A phenylalanine lies on the β-strand face of the target, a bacterial DUF971 domain-containing protein, with two leucines nearby and polar residues around them. The binder is a nanobody modelled against this face. All structures and binding outcomes here are computed predictions, not measurements.

Target sequence: MTLGKSKTPVIKSLHEVGSYAVGVQWSDGHDSIYPLENLRRFCPCDSCRGNVQGELPQASKRLRQFSRLGAQGVFLGWGDGHETLYTTHQLRELCRCAYCVTEPERPITGG

Starting nanobody: QWQLVESGGGLVQAGGSLRLSCTASGFTGHIHVTGWYRQTAGNEREWVAFITKRGATRYADSVKGRFTISRDNAKNTVYLQMNSLKPEDTAVYYCAAYLIPPGSLTDYAEPYWGQGTPVTVSS

Structure prediction before any mutation:
Amino acid sequence: MTLGKSKTPVIKSLHEVGSYAVGVQWSDGHDSIYPLENLRRFCPCDSCRGNVQGELPQASKRLRQFSRLGAQGVFLGWGDGHETLYTTHQLRELCRCAYCVTEPERPITGG
Amino acid sequence: QWQLVESGGGLVQAGGSLRLSCTASGFTGHIHVTGWYRQTAGNEREWVAFITKRGATRYADSVKGRFTISRDNAKNTVYLQMNSLKPEDTAVYYCAAYLIPPGSLTDYAEPYWGQGTPVTVSS
């Protein structure tokens, strides 16, 4: 029985890219690279609301921990103690891979 | 000797409310994320909500605006307030705890699961 209910591709792998970004391989063949600063600035929590402004101390954009949370999301723990949860859908919306930037009906805002 | 104990399930009419609790004890590390999942017979567990130890939250689309996850750190307890309940919310609800060691950059963490608390929403 096929449960054909997949609006958002699933994450196949999550890994560091150098010391400055996180890489994601998706089930549909997209490969995303997310600079750590962007992941911090777009944090969707109630305090950040996806719009962190101003200068960020280095500890605020350095990861101490990250993990997938099953198929549902990604946890990021920052050097300043802040915590970020992205759903898989939210993380996909931040993707700037070649496929995503060439689709004319999808906004390219980073946010 | 760790425990995750869910409580608060029961029978409620559509449109009603329930509050589920998940109390953790005996863990040797910090629980960084607690989640609620639910399961109907013959199906895989469906994610409902996450909360971090500092209170950041995320919700599945099917429950946004109706369910609120919260925590009381002094009691090591995470709550799921469920309002405007529908018959399709009928399920066994499970608490899940994710322990992510400091300095750990892992691709995947397996949660620790509670025993489940059944919720029935009658029409």

Numbering runs sequentially along each chain and follows no antibody scheme. Each round is compared with the template, the best design so far.

Round 1, R54F in CDR2, is predicted to be deleterious. The binder's Arg54 hydrogen-bonds to the backbone of target Gly81 and, through its own backbone, to target Glu83. Phenylalanine still rests against Glu83 but makes neither bond, which suggests that a large nonpolar ring suits this acidic spot poorly.

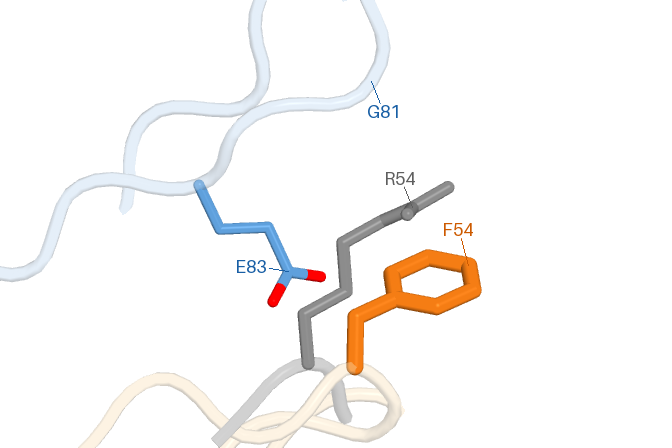
R54F beside target Gly81 and Glu83, with the old side chain gray, the new one orange and target residues blue. Here and below, any dashes link polar atoms that lie close in one sampled model; a bond that most other predictions lack is treated as absent in the text.

Round 2, G29D/K53Y/R54T, is predicted to be neutral, and the template stays. Binder position 29 has no stable contact either way, and Tyr53 loses the backbone bond that Lys53 makes to target Glu83. Thr54 gives up target Gly81 but bonds to Glu83 through both backbone and side chain, so gains and losses may cancel.

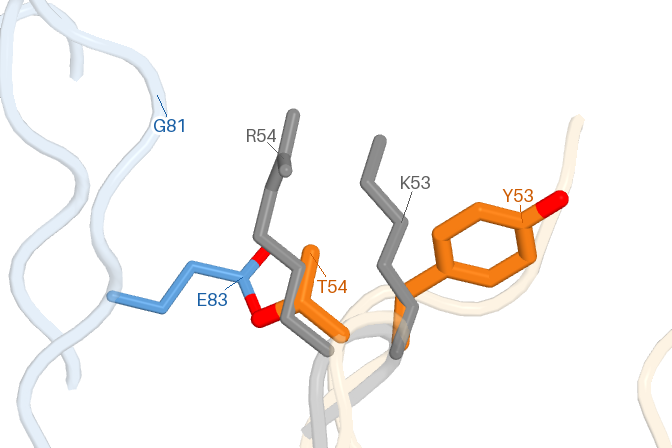
R54T and K53Y with target Gly81 and Glu83.

In round 3, the CDR3 mutation L105R ties with the template by the score. Leu105 lies against target Glu16, Gln65 and Phe66. Arginine adds a salt bridge to Glu16 and a bond to the backbone of target Leu63, but leaves Gln65, and binder Gly103 loses its backbone pairing with target Arg64. Leucine stays.

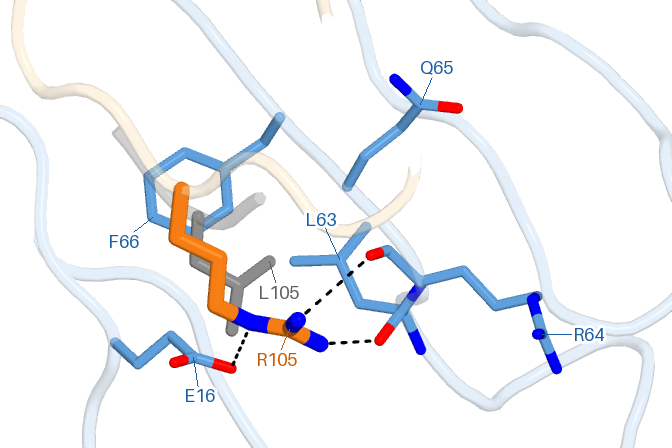
L105R with target Glu16 and Leu63 through Phe66.

Round 4 tries P101H, which is predicted to be neutral. The backbone of binder Pro101 bonds to target Gln65, whereas histidine only grazes that residue. The bond seems to count for little, and the template is unchanged.

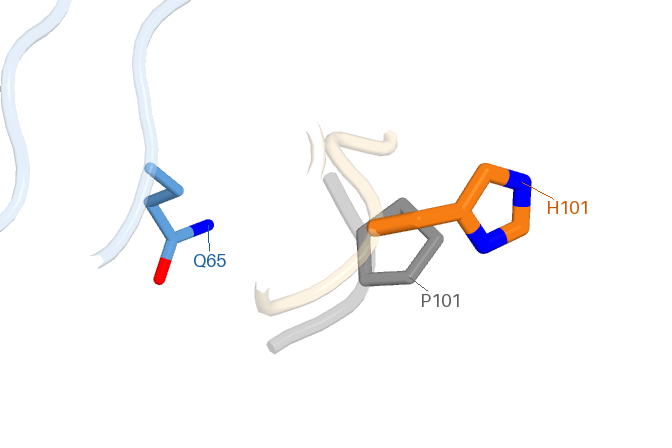
P101H with target Gln65.

Round 5, R58Q in CDR2, is predicted to be beneficial. Both side chains lie against target Leu85 and Thr87. Arginine bonds to the backbone of Pro44 in a target loop, while glutamine bonds to the strand backbone at Leu85 and to Gln90 in a target helix. The shorter amide can both donate and accept hydrogen bonds, which probably suits these partners. R58Q enters the template.

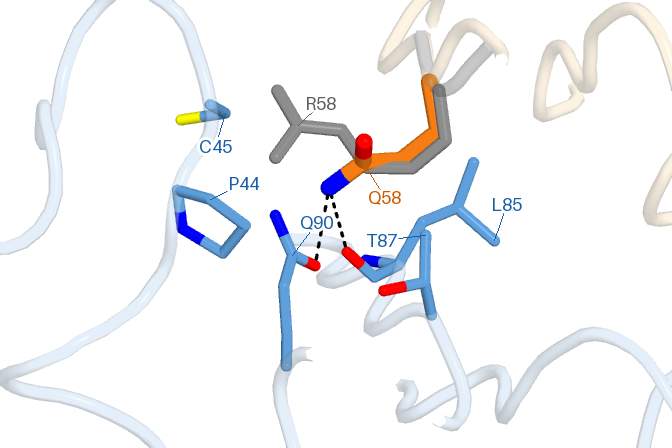
R58Q with target Pro44, Cys45, Leu85, Thr87 and Gln90.

In round 6, L105Y is superior by the score. Tyrosine keeps leucine's contacts with target Glu16, Gln65 and Phe66, adds Arg64 and bonds to the Leu63 backbone. Binder His32 also picks up a bond to Gln65. Arginine reaches Leu63 too, without benefit, so the ring's broader packing is the likelier cause. L105Y is carried forward.

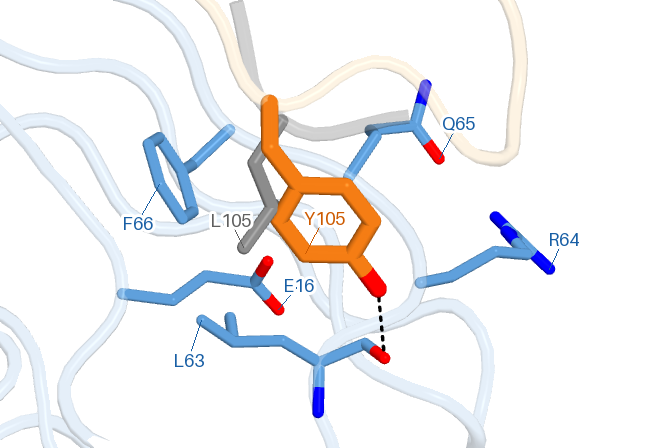
L105Y with target Glu16 and Leu63 through Phe66.

Round 7, H32I in CDR1, is predicted to be neutral and is set aside. Isoleucine keeps the contact with Phe75, the target's strand phenylalanine, but its side chain cannot hydrogen-bond to target Gln65. Elsewhere, binder Tyr37 meets target Gln72 and binder Tyr105 changes partners. Nonpolar contact appears sufficient at position 32.

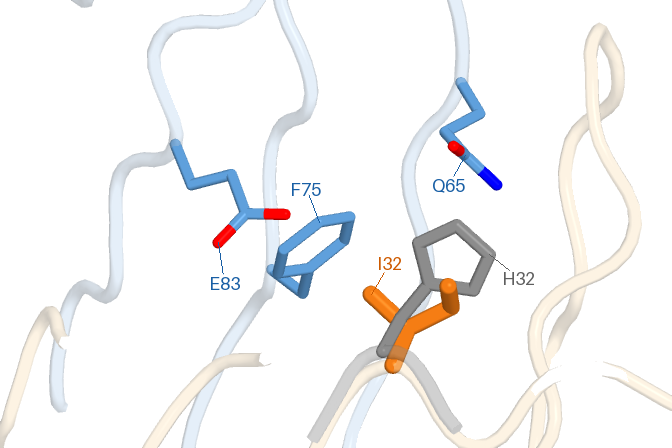
H32I with target Gln65, Phe75 and Glu83.

Y98R, in round 8, is level with the template by the score. Either side chain at this CDR3 position leans on target Leu69, arginine presumably using its aliphatic stem in place of the ring. Hydrogen bonds elsewhere come and go, and Tyr98 is retained.

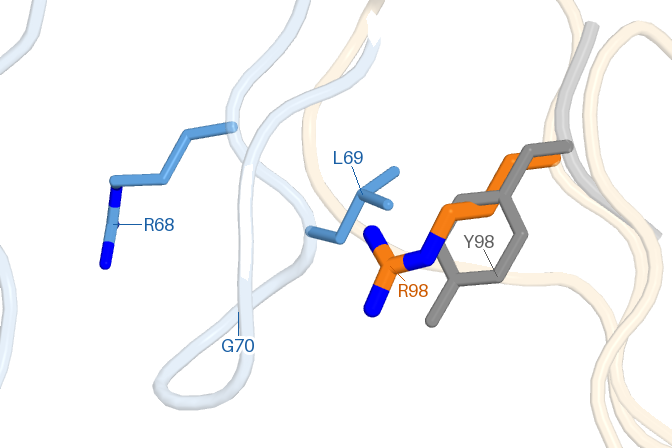
Y98R with target Arg68, Leu69 and Gly70.

Round 9, R54G, is predicted to be neutral, so Arg54 stays. Glycine loses the bond to target Gly81 and the packing against target Glu83, yet keeps the backbone bond to Glu83. Arginine, threonine and glycine all make that bond and phenylalanine does not, so it may matter more than the side-chain contacts.

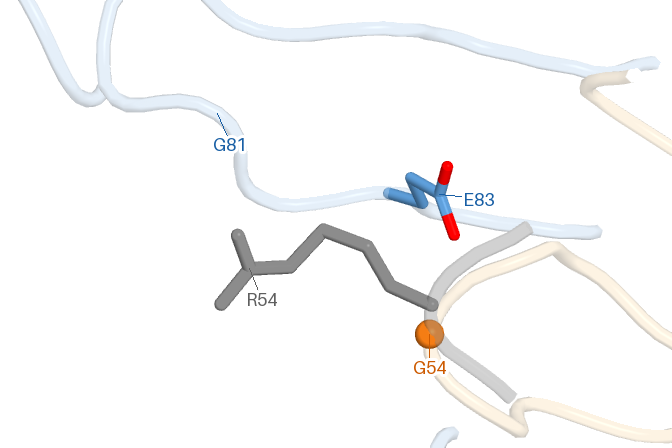
R54G with target Gly81 and Glu83.

In round 10, Q58S is inferior by the score. Serine still touches target Leu85 but loses the contact with Thr87 and the bonds to Gln90 and the Leu85 backbone. It is probably too short to span these partners as glutamine does.

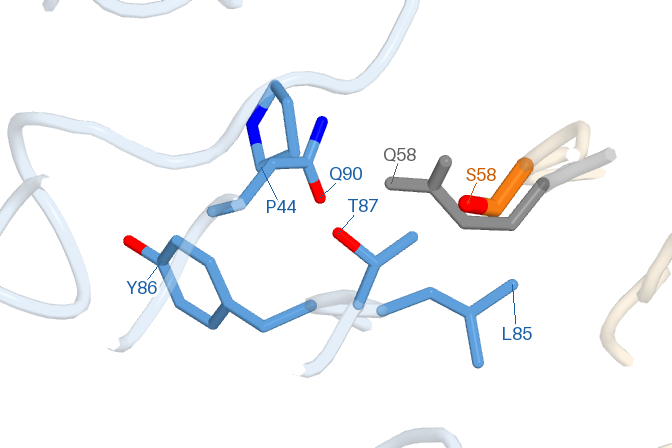
Q58S with target Pro44, Leu85, Tyr86, Thr87 and Gln90.

Round 11, V33L in CDR1, is predicted to be strongly deleterious. Val33 sits against target Leu69 and Phe75. Leucine keeps Leu69 but exchanges Phe75 for Leu85, and binder His32 and Lys53 lose hydrogen bonds. Both side chains are hydrophobic, so the likely problem is extra bulk in a tight space.

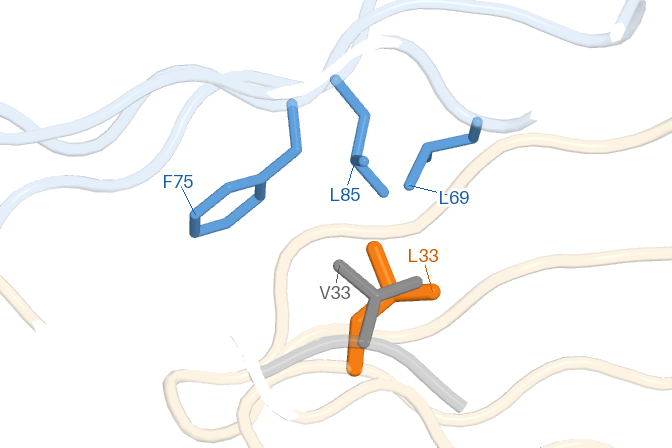
V33L with target Leu69, Phe75 and Leu85.

Round 12 brings A56R in CDR2, predicted to be neutral. Alanine only skims the target, whereas arginine reaches across target Cys45 and Glu83 and bonds to His82. Binder Lys53 loses its backbone bond to Glu83, and this or the cost of ordering a long side chain may offset the gain. Alanine stays.

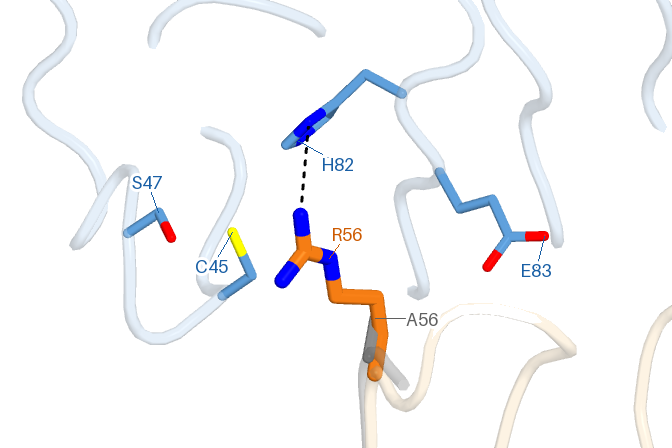
A56R with target Cys45, Ser47, His82 and Glu83.

In round 13, F50I/T52V/Y105W is far inferior by the score. Ile50 touches target Leu85 in place of Leu69 and Gln72. Val52 keeps threonine's packing but lacks the hydroxyl that bonds to target Glu83. Trp105 touches target Leu63 without bonding to its backbone, and leaves Arg64 and Gln65. This round alone cannot apportion the loss.

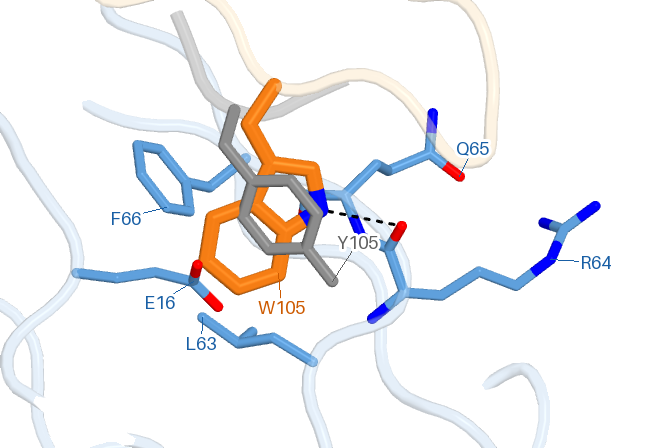
Y105W with target Glu16 and Leu63 through Phe66.

Round 14 tests F50I alone, and it is predicted to be strongly deleterious. This CDR2 position again trades target Leu69 and Gln72 for Leu85, suggesting that isoleucine cannot cover the surface that the flat ring spans. F50I could therefore account for round 13, though that does not show the other two mutations to be harmless.

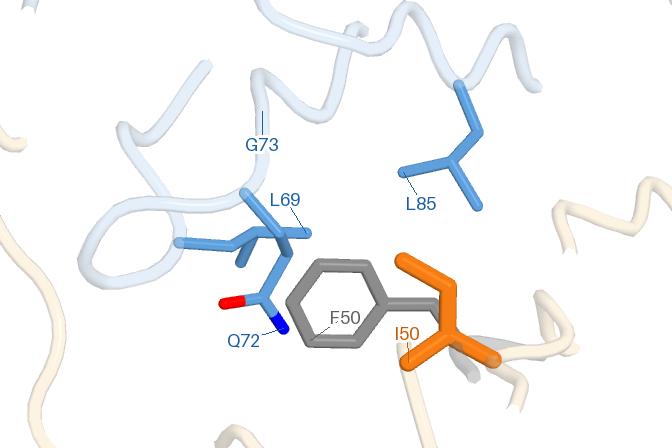
F50I with target Leu69, Gln72, Gly73 and Leu85.

Round 15, H32I/T52S/D107G, is predicted to be beneficial, and all three mutations join the template. Ile32 stays on target Phe75 without histidine's bond to Gln65. Ser52 leaves Phe75 but keeps the hydroxyl bond to target Glu83 and the contact with Leu85. Gly107 drops aspartate's contacts with target Ser13, Leu14 and Arg68. Meanwhile, binder Tyr37, Ala56 and Ser104 engage target Gln72, Leu85 and Gln65, respectively, as several other backbone bonds disappear. The contacts do not clearly explain the gain. Glycine may let CDR3 relax, but no single mutation can be credited, and H32I alone is neutral.

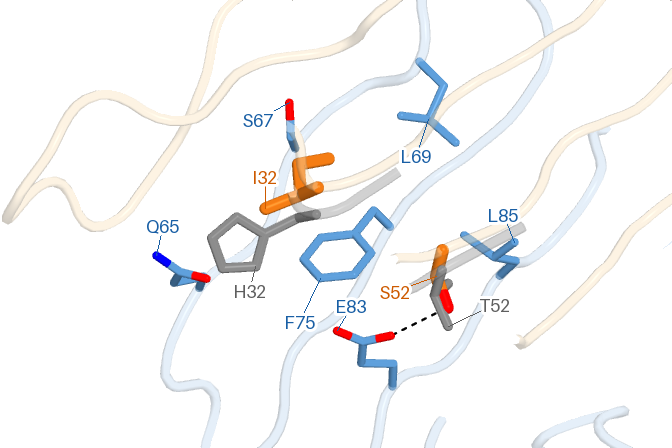
T52S and H32I with target Gln65, Ser67, Leu69, Phe75, Glu83 and Leu85.

In round 16, V33I is far inferior by the score. Isoleucine keeps target Phe75 but exchanges Leu69 for Leu85. Binder Phe50 also comes off target Leu69 and Gln72, and binder Trp47 off Gln72, while new contacts form with target Pro44 and Asp46. One extra carbon appears enough to displace the neighbouring rings, consistent with the tight fit inferred from V33L.

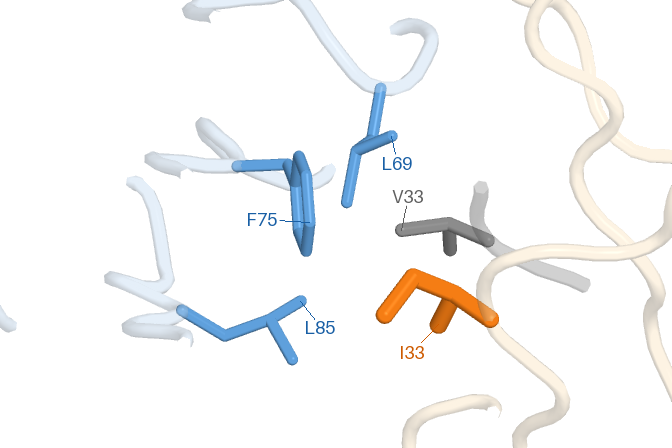
V33I with target Leu69, Phe75 and Leu85.

The best design is the round 15 template, H32I/T52S/R58Q/L105Y/D107G relative to the start. It is far superior to the start by the score, and its interface is predicted with confidence.

Final nanobody: QWQLVESGGGLVQAGGSLRLSCTASGFTGHIIVTGWYRQTAGNEREWVAFISKRGATQYADSVKGRFTISRDNAKNTVYLQMNSLKPEDTAVYYCAAYLIPPGSYTGYAEPYWGQGTPVTVSS

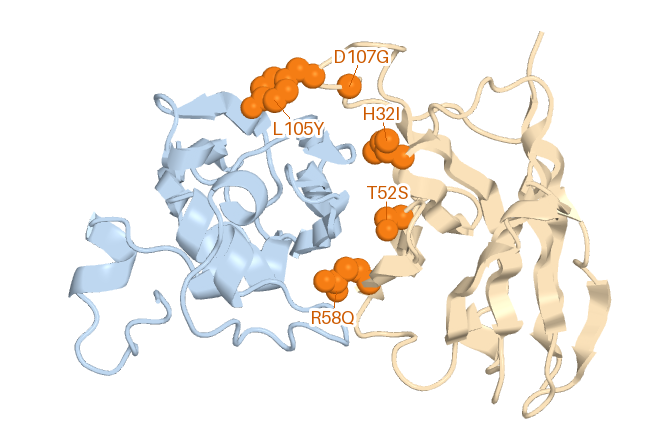
The final complex, with the target pale blue, the binder pale orange and side chains that differ from the start as orange spheres.

For this target, the predictions favor a closely fitted hydrophobic core: a compact valine at binder position 33 against target Leu69 and Phe75, and a phenylalanine at 50 across Leu69 and Gln72. Around it they favor glutamine at 58, linking the target's Leu85 backbone and Gln90, and tyrosine at 105, spread over target Glu16 and Leu63 through Phe66. The best design also has a small hydroxyl side chain at 52 facing target Glu83 and glycine at 107, though neither is tested alone.

Binder positions 32, 56, 98 and 101 tolerate the replacements tried, as does 54 when its backbone bond to Glu83 survives. Added arginines bring no predicted gain. The changes to avoid, by these predictions, are enlarging Val33, replacing the Phe50 ring with isoleucine, shortening Gln58 to serine and placing phenylalanine at 54.